# Reading a Helical Minibinder Against an AB Hydrolase-1 Domain

The target is an AB hydrolase-1 domain-containing protein from the Terrabacteria group, and the sequence shown may be one domain of a longer protein. Alpha/beta hydrolases are a large family of enzymes that share a common fold. The binder is a 67-residue helical minibinder.

All the structures and outcomes here are computed, not measured: each outcome comes from comparing how a structure prediction model rates the interfaces. Whether any of these designs binds in reality is unknown.

Target sequence: MIFGAGERWVILVHGEGQDLDAWRSLAHLLSDRELCALAFDLPGHGASDGEWTAELAVPAVMSAVDFAKSAGAQQIHLIGAKIGALAVLAVAAHDRYQPHSIVALSPTIDERVAVMSLVREARAPKLILVGSLDAAGLKSAEAVYRGAIGHCELTQFPVSSEGTDLLAGDWGPHAREKVLAHLTHEG

Starting binder: SPTIEELLAGFTEAEQRELMRPYEAEQAKLIAKIKAENGGDGPPSPEQQELLQRLEDTFKAWLAANQ

Predicted starting complex, target first:
Amino acid sequence: MIFGAGERWVILVHGEGQDLDAWRSLAHLLSDRELCALAFDLPGHGASDGEWTAELAVPAVMSAVDFAKSAGAQQIHLIGAKIGALAVLAVAAHDRYQPHSIVALSPTIDERVAVMSLVREARAPKLILVGSLDAAGLKSAEAVYRGAIGHCELTQFPVSSEGTDLLAGDWGPHAREKVLAHLTHEG
Amino acid sequence: SPTIEELLAGFTEAEQRELMRPYEAEQAKLIAKIKAENGGDGPPSPEQQELLQRLEDTFKAWLAANQ
């Protein structure tokens, strides 16, 4: 599903057990800022066919990037939640798939998606958001942050929320503003 | 180390209320979870106390960064 138009694209990758609907609020916000948002269902989620296995995440994101390029994207940003966050980092480590920037929401470490030595090769500017009371997410976010090359920012919010839920609720406006600032500026 | 009250002083009264409400809501959720884990109102374990402190420290860090 595509929200907005233009040459600056943001590809939105949901976590396990979700679908593209998790991104509707952010996708509309991005469209209002003249960014073209692409949200899609991973295999075996939402309206997508097939059985889900975590090994399918990276190929699915690569296919979304290829589609965005064929549709006229000149600048691509990747945003992922949980397992989708690890997938976008892994995709970003490949020379042919280097994005303009990366946002990782509560990243999950899962070797079925990618080994950490690959994830650490992603050079694009990175913003990592996590709830400070999400113990597993914080541990994973810190692991991504410690090994990162290039620009990387880790921002914690005083919440237990995970993934796309960081963008909702009372702290959601602050999280969304961090994301927008990262996508539209270097800092 | 500044208190929450000291960090809030740089915000308007309306801003202070809007900031405190979500913090207090998260604190209440954590306290309820602790009570459920302990089967009652007993004192938090050292690990549970660390989570309470982390919530407060994260909120303070956010307030300090957004003065």

The site on the target mixes greasy and polar surface. L133, L138, F157, P158, V159 and W171 offer hydrophobic contact, while S132, Q156, D170 and H174 add polar groups, with D170 carrying a negative charge.

The binder meets this site with helices 2 and 3. On helix 2, P22 rests against D170 and W171, and E26 lies along V159. On helix 3, L51 and L55 cover L133, R54 and T58 meet S132, and F59 and W62 reach W171. Each round below tests substitutions on the parent sequence, meaning the best design up to that point.

## Round 1: L19->I / P44->L

L19, on helix 2 of the binder, only grazes the target's H174. P44 sits in a loop and has no steady contact with the target. Both substitutions exchange one hydrophobic residue for another.

The pair comes out ahead in the prediction, so I19 and L44 join the parent sequence. The contacts don't explain why: neither new residue holds the target steadily, and the binder's W62 even loses its contact with F157. Any benefit may lie within the binder itself.

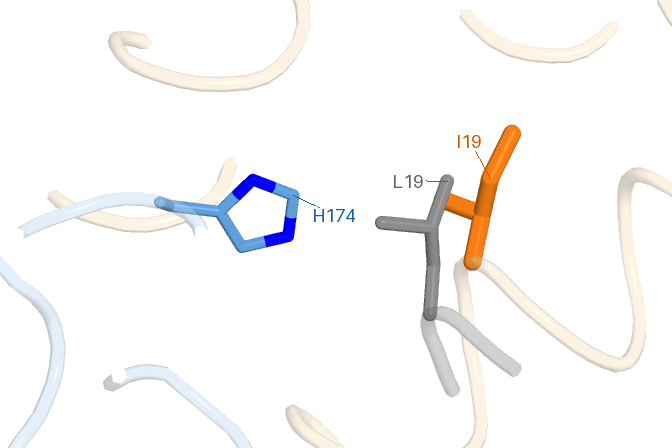
Close-up of L19->I near the target's H174, with the old side chain in gray, the new one in orange and the target in blue. These views use one predicted model apiece and draw its polar contacts as dashes; the description keeps to bonds found in a majority of the models.

## Round 2: R21->F / L30->M

R21 on helix 2 forms a salt bridge with the target's D170. Further along the same helix, L30 lightly brushes L133.

This double substitution falls far behind the parent sequence in the prediction, and the parent stays. M30 actually makes firmer contact with L133, but F21 keeps only a faint touch on D170. A likely reason is the lost charge pairing, since phenylalanine has nothing to offer an acid in its place.

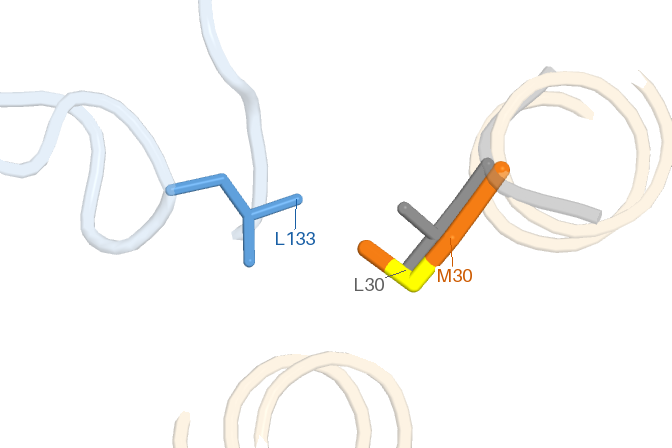
Close-up of L30->M beside L133 of the target.

## Round 3: E26->I / F59->Y

E26 lies against V159 from helix 2. F59, on helix 3, is wedged against P158 and W171. One substitution removes a charge, and the other adds a hydroxyl to an aromatic ring.

In the prediction the variant comes out far behind, leaving the parent sequence unchanged. The model no longer settles on a placement for either new side chain. Tyrosine's extra polar group may be unwelcome against the greasy surface F59 covers, though the pair can't be separated.

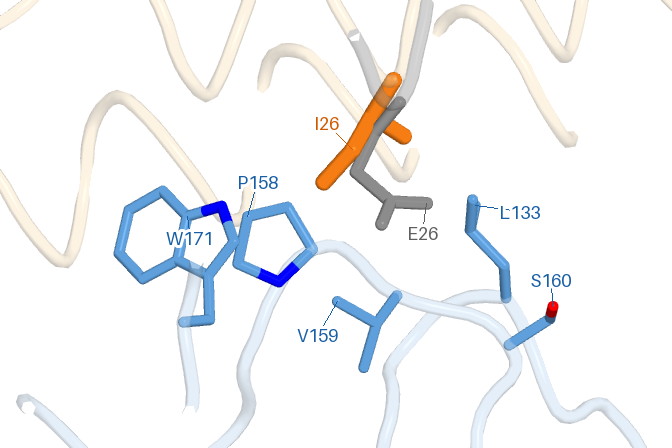
Close-up of E26->I with P158, V159 and W171 of the target among the residues drawn.

## Round 4: Y23->M / E26->N

Y23 on helix 2 makes slight contact with W171, and E26 again starts against V159. Here an aromatic residue becomes a flexible aliphatic one, and a long acid becomes a short amide.

The result is far behind in the prediction, and nothing is carried forward. Neither M23 nor N26 is placed with confidence. Asparagine is shorter than glutamate and may reach V159 less well, but the contribution of Y23->M remains unknown.

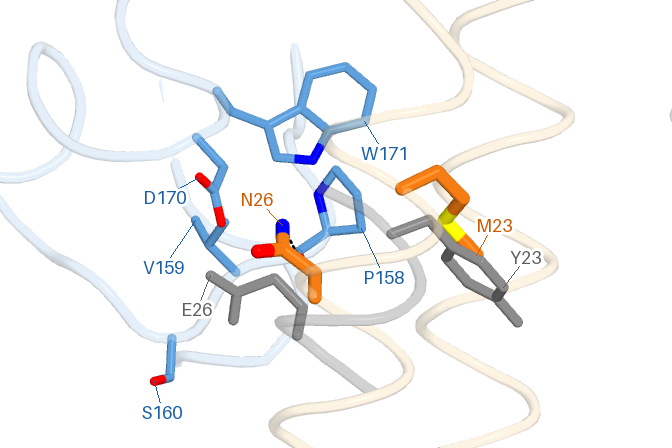
Close-up of Y23->M / E26->N, with V159, D170 and W171 among the target residues drawn.

## Round 5: R21->Y / E26->Q

R21 holds its salt bridge to D170, and E26 holds V159. Glutamine keeps roughly the length of glutamate without the charge, while tyrosine replaces a positive charge with an aromatic ring.

The prediction puts this pair behind the parent sequence, which is kept. Q26 still rests on V159, whereas Y21 merely skims D170, and F59 loses its contact with P158. The missing charge pair at D170 is again a plausible cause.

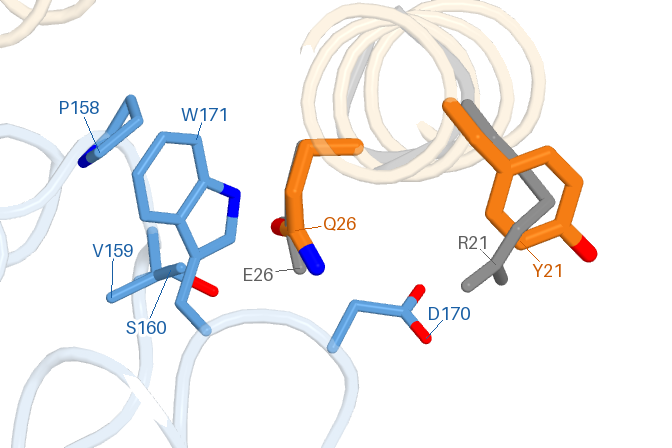
Close-up of R21->Y / E26->Q, with V159, D170 and W171 among the target residues drawn.

## Round 6: F59->I / W62->L

These neighbors on helix 3 both lean on W171. F59 also covers P158, and W62 also covers H174. Each substitution trades an aromatic ring for a smaller aliphatic side chain.

Far behind is where the variant lands in the prediction, so both aromatics remain. I59 keeps W171 but gives up P158, while L62 gains F157 and gives up H174. The smaller side chains probably cover less of this broad hydrophobic patch.

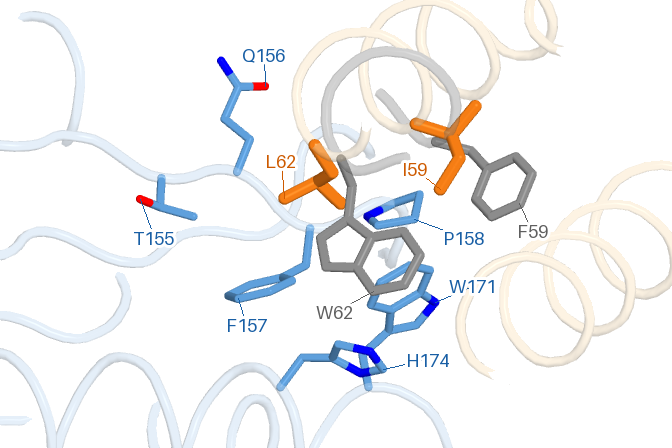
Close-up of F59->I / W62->L, with F157, P158, W171 and H174 among the target residues drawn.

## Round 7: E26->N / L51->I

E26->N returns with a different partner. L51, on helix 3, sits against L133, and its replacement is a hydrophobic residue of the same size but different branching.

Once more the prediction places the variant far behind, and the parent sequence carries on. Neither new residue has a dependable position. The result is compatible with asparagine being too short at position 26, but L51->I could equally be responsible.

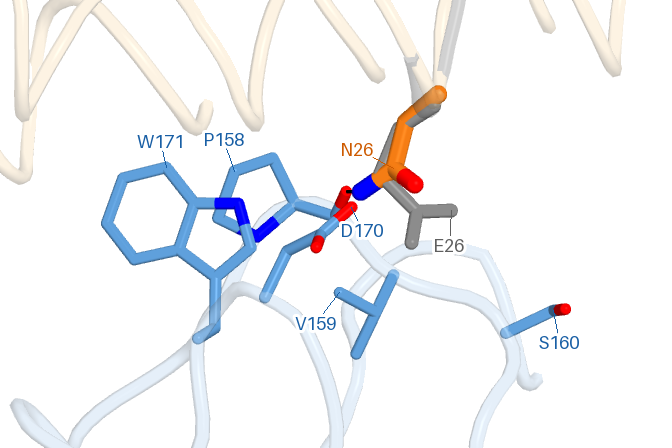
Close-up of E26->N, with P158, V159 and W171 among the target residues drawn.

## Round 8: R54->Q / L55->F

R54 rests against S132, and its neighbor L55 fills the space beside L133 and P158. The first substitution removes a positive charge; the second introduces a bulkier aromatic side chain.

The pair comes out behind in the prediction, and the parent sequence stands. The contacts look respectable: Q54 hydrogen-bonds to the backbone of S132, F55 keeps both of leucine's neighbors, and W62 regains F157. They don't explain the deficit.

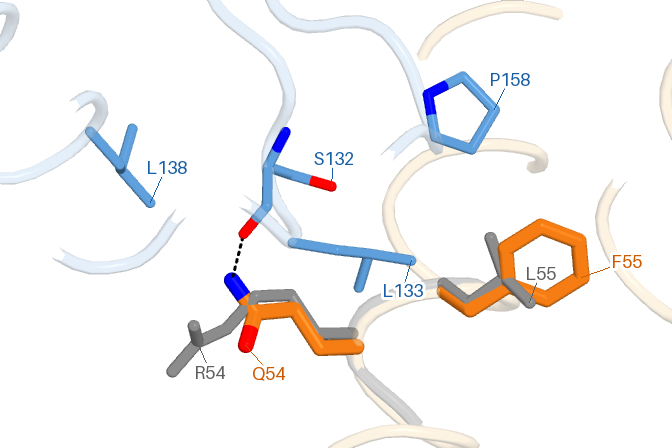
Close-up of R54->Q / L55->F beside S132, L133, L138 and P158 of the target.

## Round 9: E26->Q / F59->D

E26 begins against V159, and F59 against P158 and W171. Glutamine is a mild change in shape, while aspartate puts a charge where an aromatic ring was.

This variant finishes far behind in the prediction and is not carried forward. Neither side chain is placed reliably. Since Q26 could still reach V159 in round 5, the charged D59 facing a hydrophobic patch is the likelier problem.

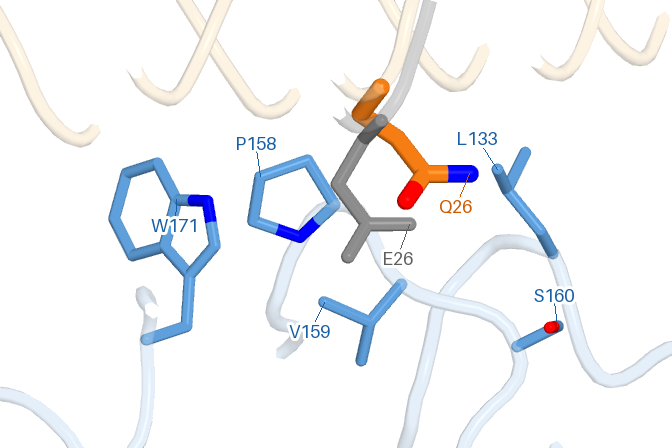
Close-up of E26->Q, with L133, P158, V159 and W171 among the target residues drawn.

## Round 10: P22->K / L55->W

P22 on helix 2 touches D170 and W171; L55 on helix 3 touches L133 and P158. Lysine brings a positive charge near an acid, which sounds attractive on paper. Tryptophan is much larger than leucine.

The prediction nevertheless sets the pair far behind, with the parent sequence retained. Neither K22 nor W55 finds a settled place. Tryptophan's bulk may be too much for the space leucine fills, though lysine's share can't be ruled out.

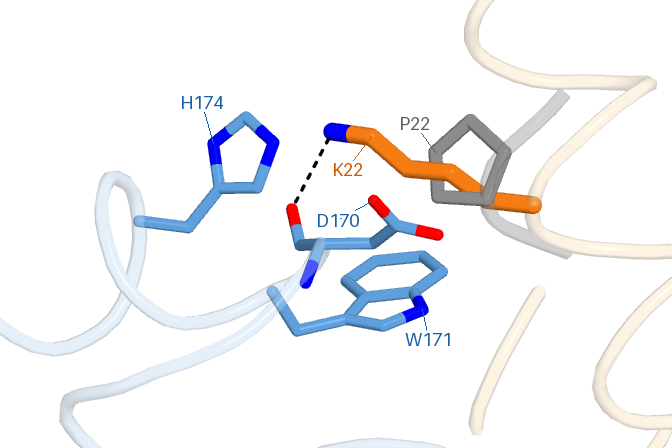
Close-up of P22->K near D170, W171 and H174 of the target.

## Round 11: E26->F / L55->Y

E26 touches V159, and L55 touches L133 and P158. Both positions now receive large aromatic side chains, one of them with a hydroxyl.

The variant trails far behind in the prediction, so E26 and L55 stay. The model is unsure where either ring goes. Added bulk at two neighboring parts of the interface is a reasonable suspect, without showing which ring matters more.

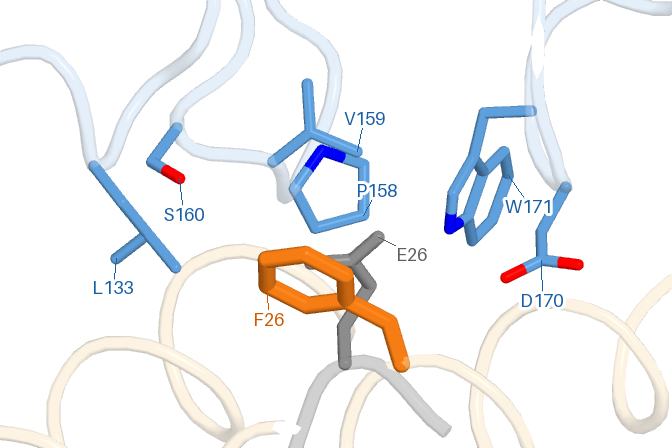
Close-up of E26->F, with P158, V159, D170 and W171 among the target residues drawn.

## Round 12: T12->S / P22->M

T12 is a loop residue with no steady target contact. P22 touches D170 and W171 from helix 2, and methionine would put a longer, flexible, hydrophobic side chain there.

In the prediction this pair comes out far ahead, and S12 and M22 enter the parent sequence. M22 meets the same two target residues, and W62 recovers F157. Less helpfully, E18 now sits near D170, which has the same charge. Methionine's flexible reach may suit W171, but T12->S was not tested alone.

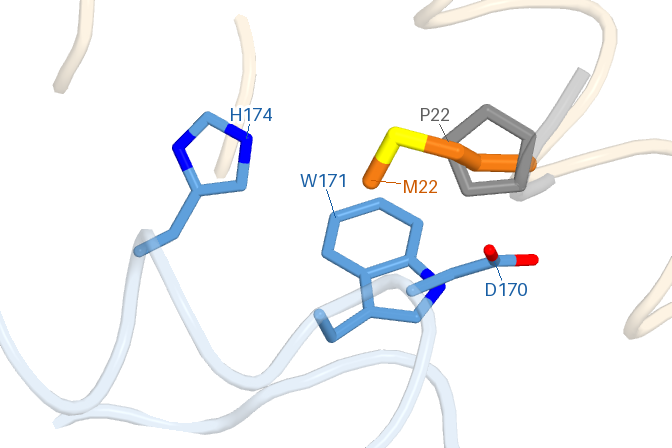
Close-up of P22->M against D170, W171 and H174 of the target.

## Round 13: L55->F / F59->G

In the new parent, L55 still covers L133 and P158, and F59 still covers P158 and W171. Phenylalanine enlarges the first side chain, while glycine deletes the second.

The double substitution is far behind in the prediction, and the parent sequence is unchanged. F55 keeps its contacts and R54 picks up L138, but G59 scarcely meets P158, and E26 loses W171. The likeliest reason is the gap left where the F59 ring had been.

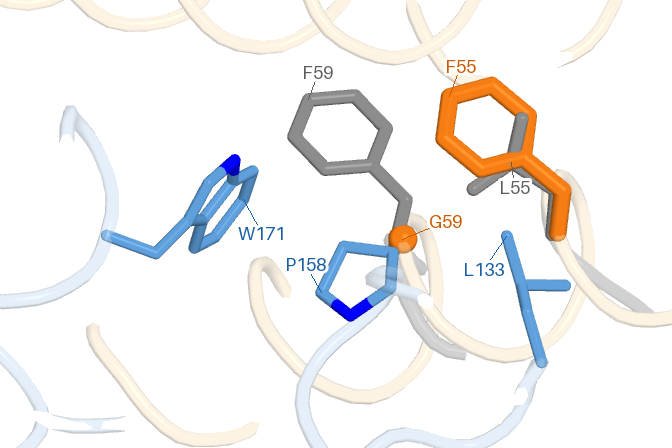
Close-up of L55->F / F59->G beside L133, P158 and W171 of the target.

## Round 14: R54->Q / L55->W

R54 sits on S132, and L55 on L133 and P158. The glutamine from round 8 is now paired with tryptophan.

The prediction leaves this version far behind, and the parent sequence continues. Neither residue is positioned with confidence, even though Q54 was well placed beside F55 earlier. That contrast hints that tryptophan is too large here.

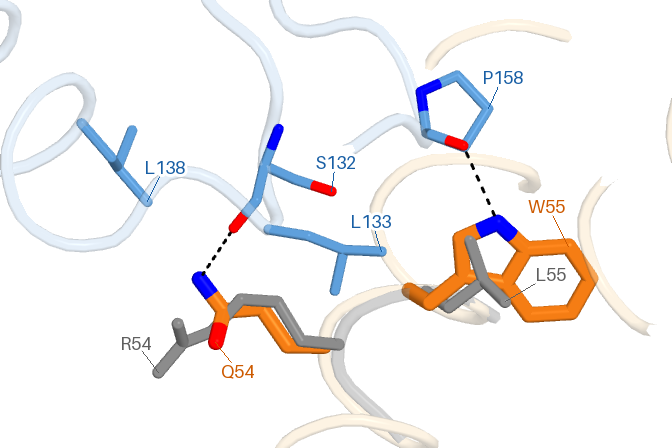
Close-up of R54->Q / L55->W beside S132, L133, L138 and P158 of the target.

## Round 15: M22->V / T58->I

M22 lies on D170 and W171. T58, on helix 3, hydrogen-bonds to S132 and also touches Q156, F157 and P158. Valine is shorter than methionine, and isoleucine lacks threonine's hydroxyl.

Far behind again in the prediction, the variant is set aside. Both new side chains lack a trustworthy position. Isoleucine's side chain cannot make the hydrogen bond to S132, which may be costly, but the shorter V22 is tangled up in the same result.

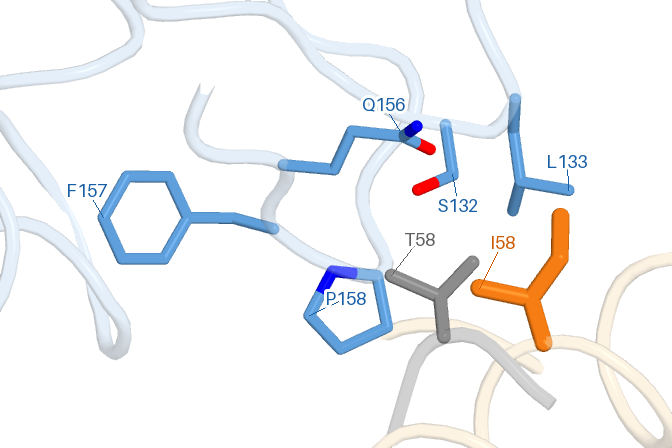
Close-up of T58->I, with S132, Q156, F157 and P158 among the target residues drawn.

## Round 16: L55->F / W62->F

L55 covers L133 and P158, while W62 spans F157, W171 and H174. Both positions become phenylalanine, a gain in size at one and a loss at the other.

The pair comes out behind in the prediction, and the parent sequence is kept. Both phenylalanines preserve the contacts of the residues they replace. R54 gains L138 and E26 loses W171. Phenylalanine's smaller ring may fill less space than tryptophan at position 62, but the contacts give no clear answer.

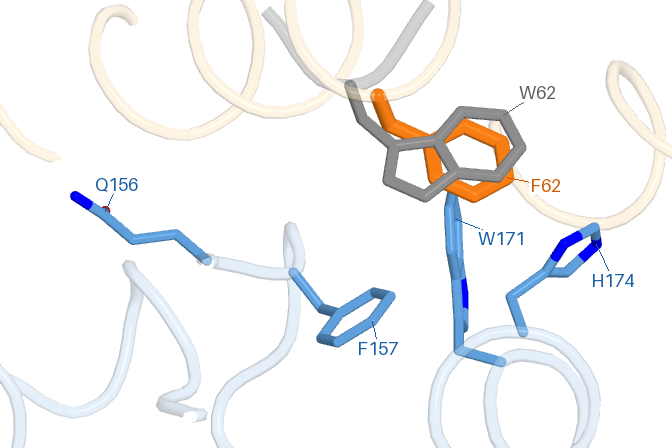
Close-up of W62->F beside Q156, F157, W171 and H174 of the target.

## Round 17: A25->P / L55->N

A25 on helix 2 lightly touches D170, and L55 covers L133 and P158. Proline is a rigid replacement within a helix, and asparagine a polar one in a greasy spot.

The prediction ranks the variant far behind, so neither change is kept. M22 gains a backbone hydrogen bond to W171 and a contact with H174, L30 meets L133, and E18 no longer crowds D170. Yet N55 loses P158 and E26 loses W171. Asparagine's polarity probably suits this spot poorly, with proline's effect unresolved.

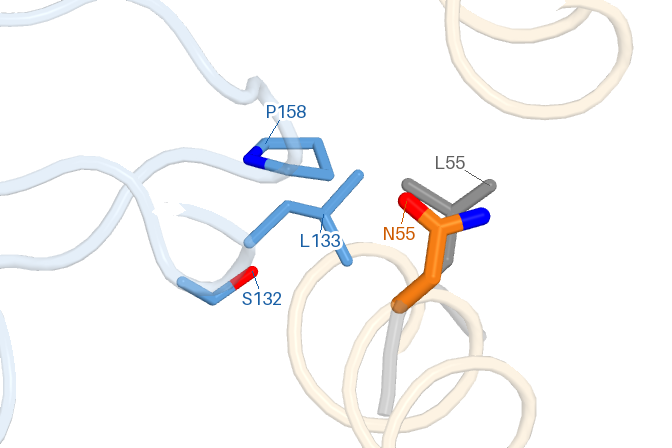
Close-up of L55->N beside S132, L133 and P158 of the target.

## Round 18: M22->D / W62->V

M22 touches D170 and W171, and W62 spans F157, W171 and H174. Aspartate brings a negative charge toward D170, and valine is a fraction of tryptophan's size.

This combination is far behind in the prediction, and the parent sequence remains. Neither D22 nor V62 has a firm placement. Repulsion between like charges at D170 is a plausible contributor, alongside the lost aromatic surface.

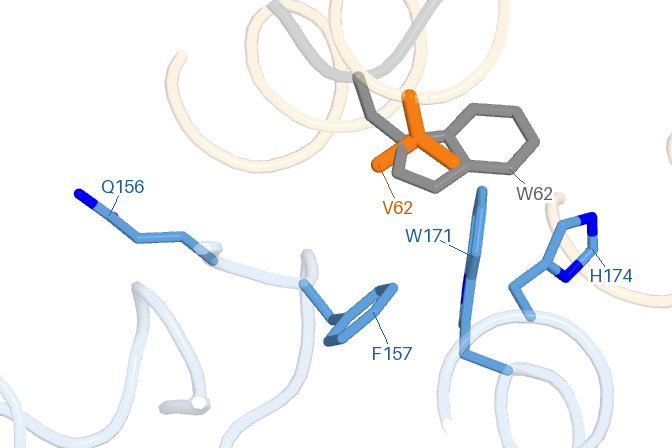
Close-up of W62->V beside Q156, F157, W171 and H174 of the target.

## The final design

The best design overall is the one from round 12, carrying L19->I, P44->L, T12->S and P22->M. It comes out far ahead of the starting binder in the prediction.

Final binder: SPTIEELLAGFSEAEQREIMRMYEAEQAKLIAKIKAENGGDGPLSPEQQELLQRLEDTFKAWLAANQ

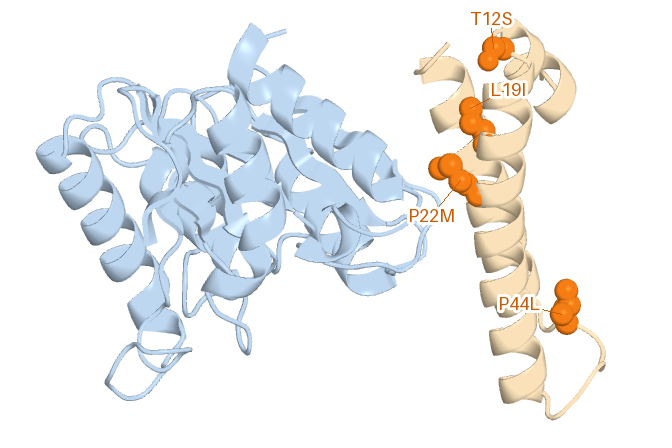
The whole final complex, with the target in pale blue, the binder in pale orange and the side chains that differ from the start as orange spheres.

## What this target wants from a binder

The predictions favor a hydrophobic core on helix 3, framed by a few well-placed polar contacts. Every round changed two residues, so these lessons are patterns rather than isolated effects.

Positions 59 and 62 should stay large and aromatic, as phenylalanine and tryptophan, to cover P158, W171 and their surroundings. Smaller, polar or charged replacements all trail. Position 55 favors leucine against L133 and P158: phenylalanine, tyrosine, tryptophan and asparagine all appear in losing pairs. L51 supports the same patch, though its one replacement was tested only alongside another change.

On helix 2, position 21 favors a positive charge to pair with D170. Position 22 seems to like methionine's long, flexible, uncharged side chain, while lysine, valine and aspartate appear only in variants that fall behind. At position 26, glutamate is the safest choice; glutamine can keep the V159 contact, but no replacement there comes out ahead.

Near S132, keeping T58 and R54 is the cautious course, with T58 supplying a hydrogen bond as well as contact. Above all, avoid leaving gaps or placing charge against the P158 and W171 surface, and avoid adding negative charge near D170. The gains that arrived with changes at positions 12, 19 and 44 are not explained by target contacts, so they offer no firm rule.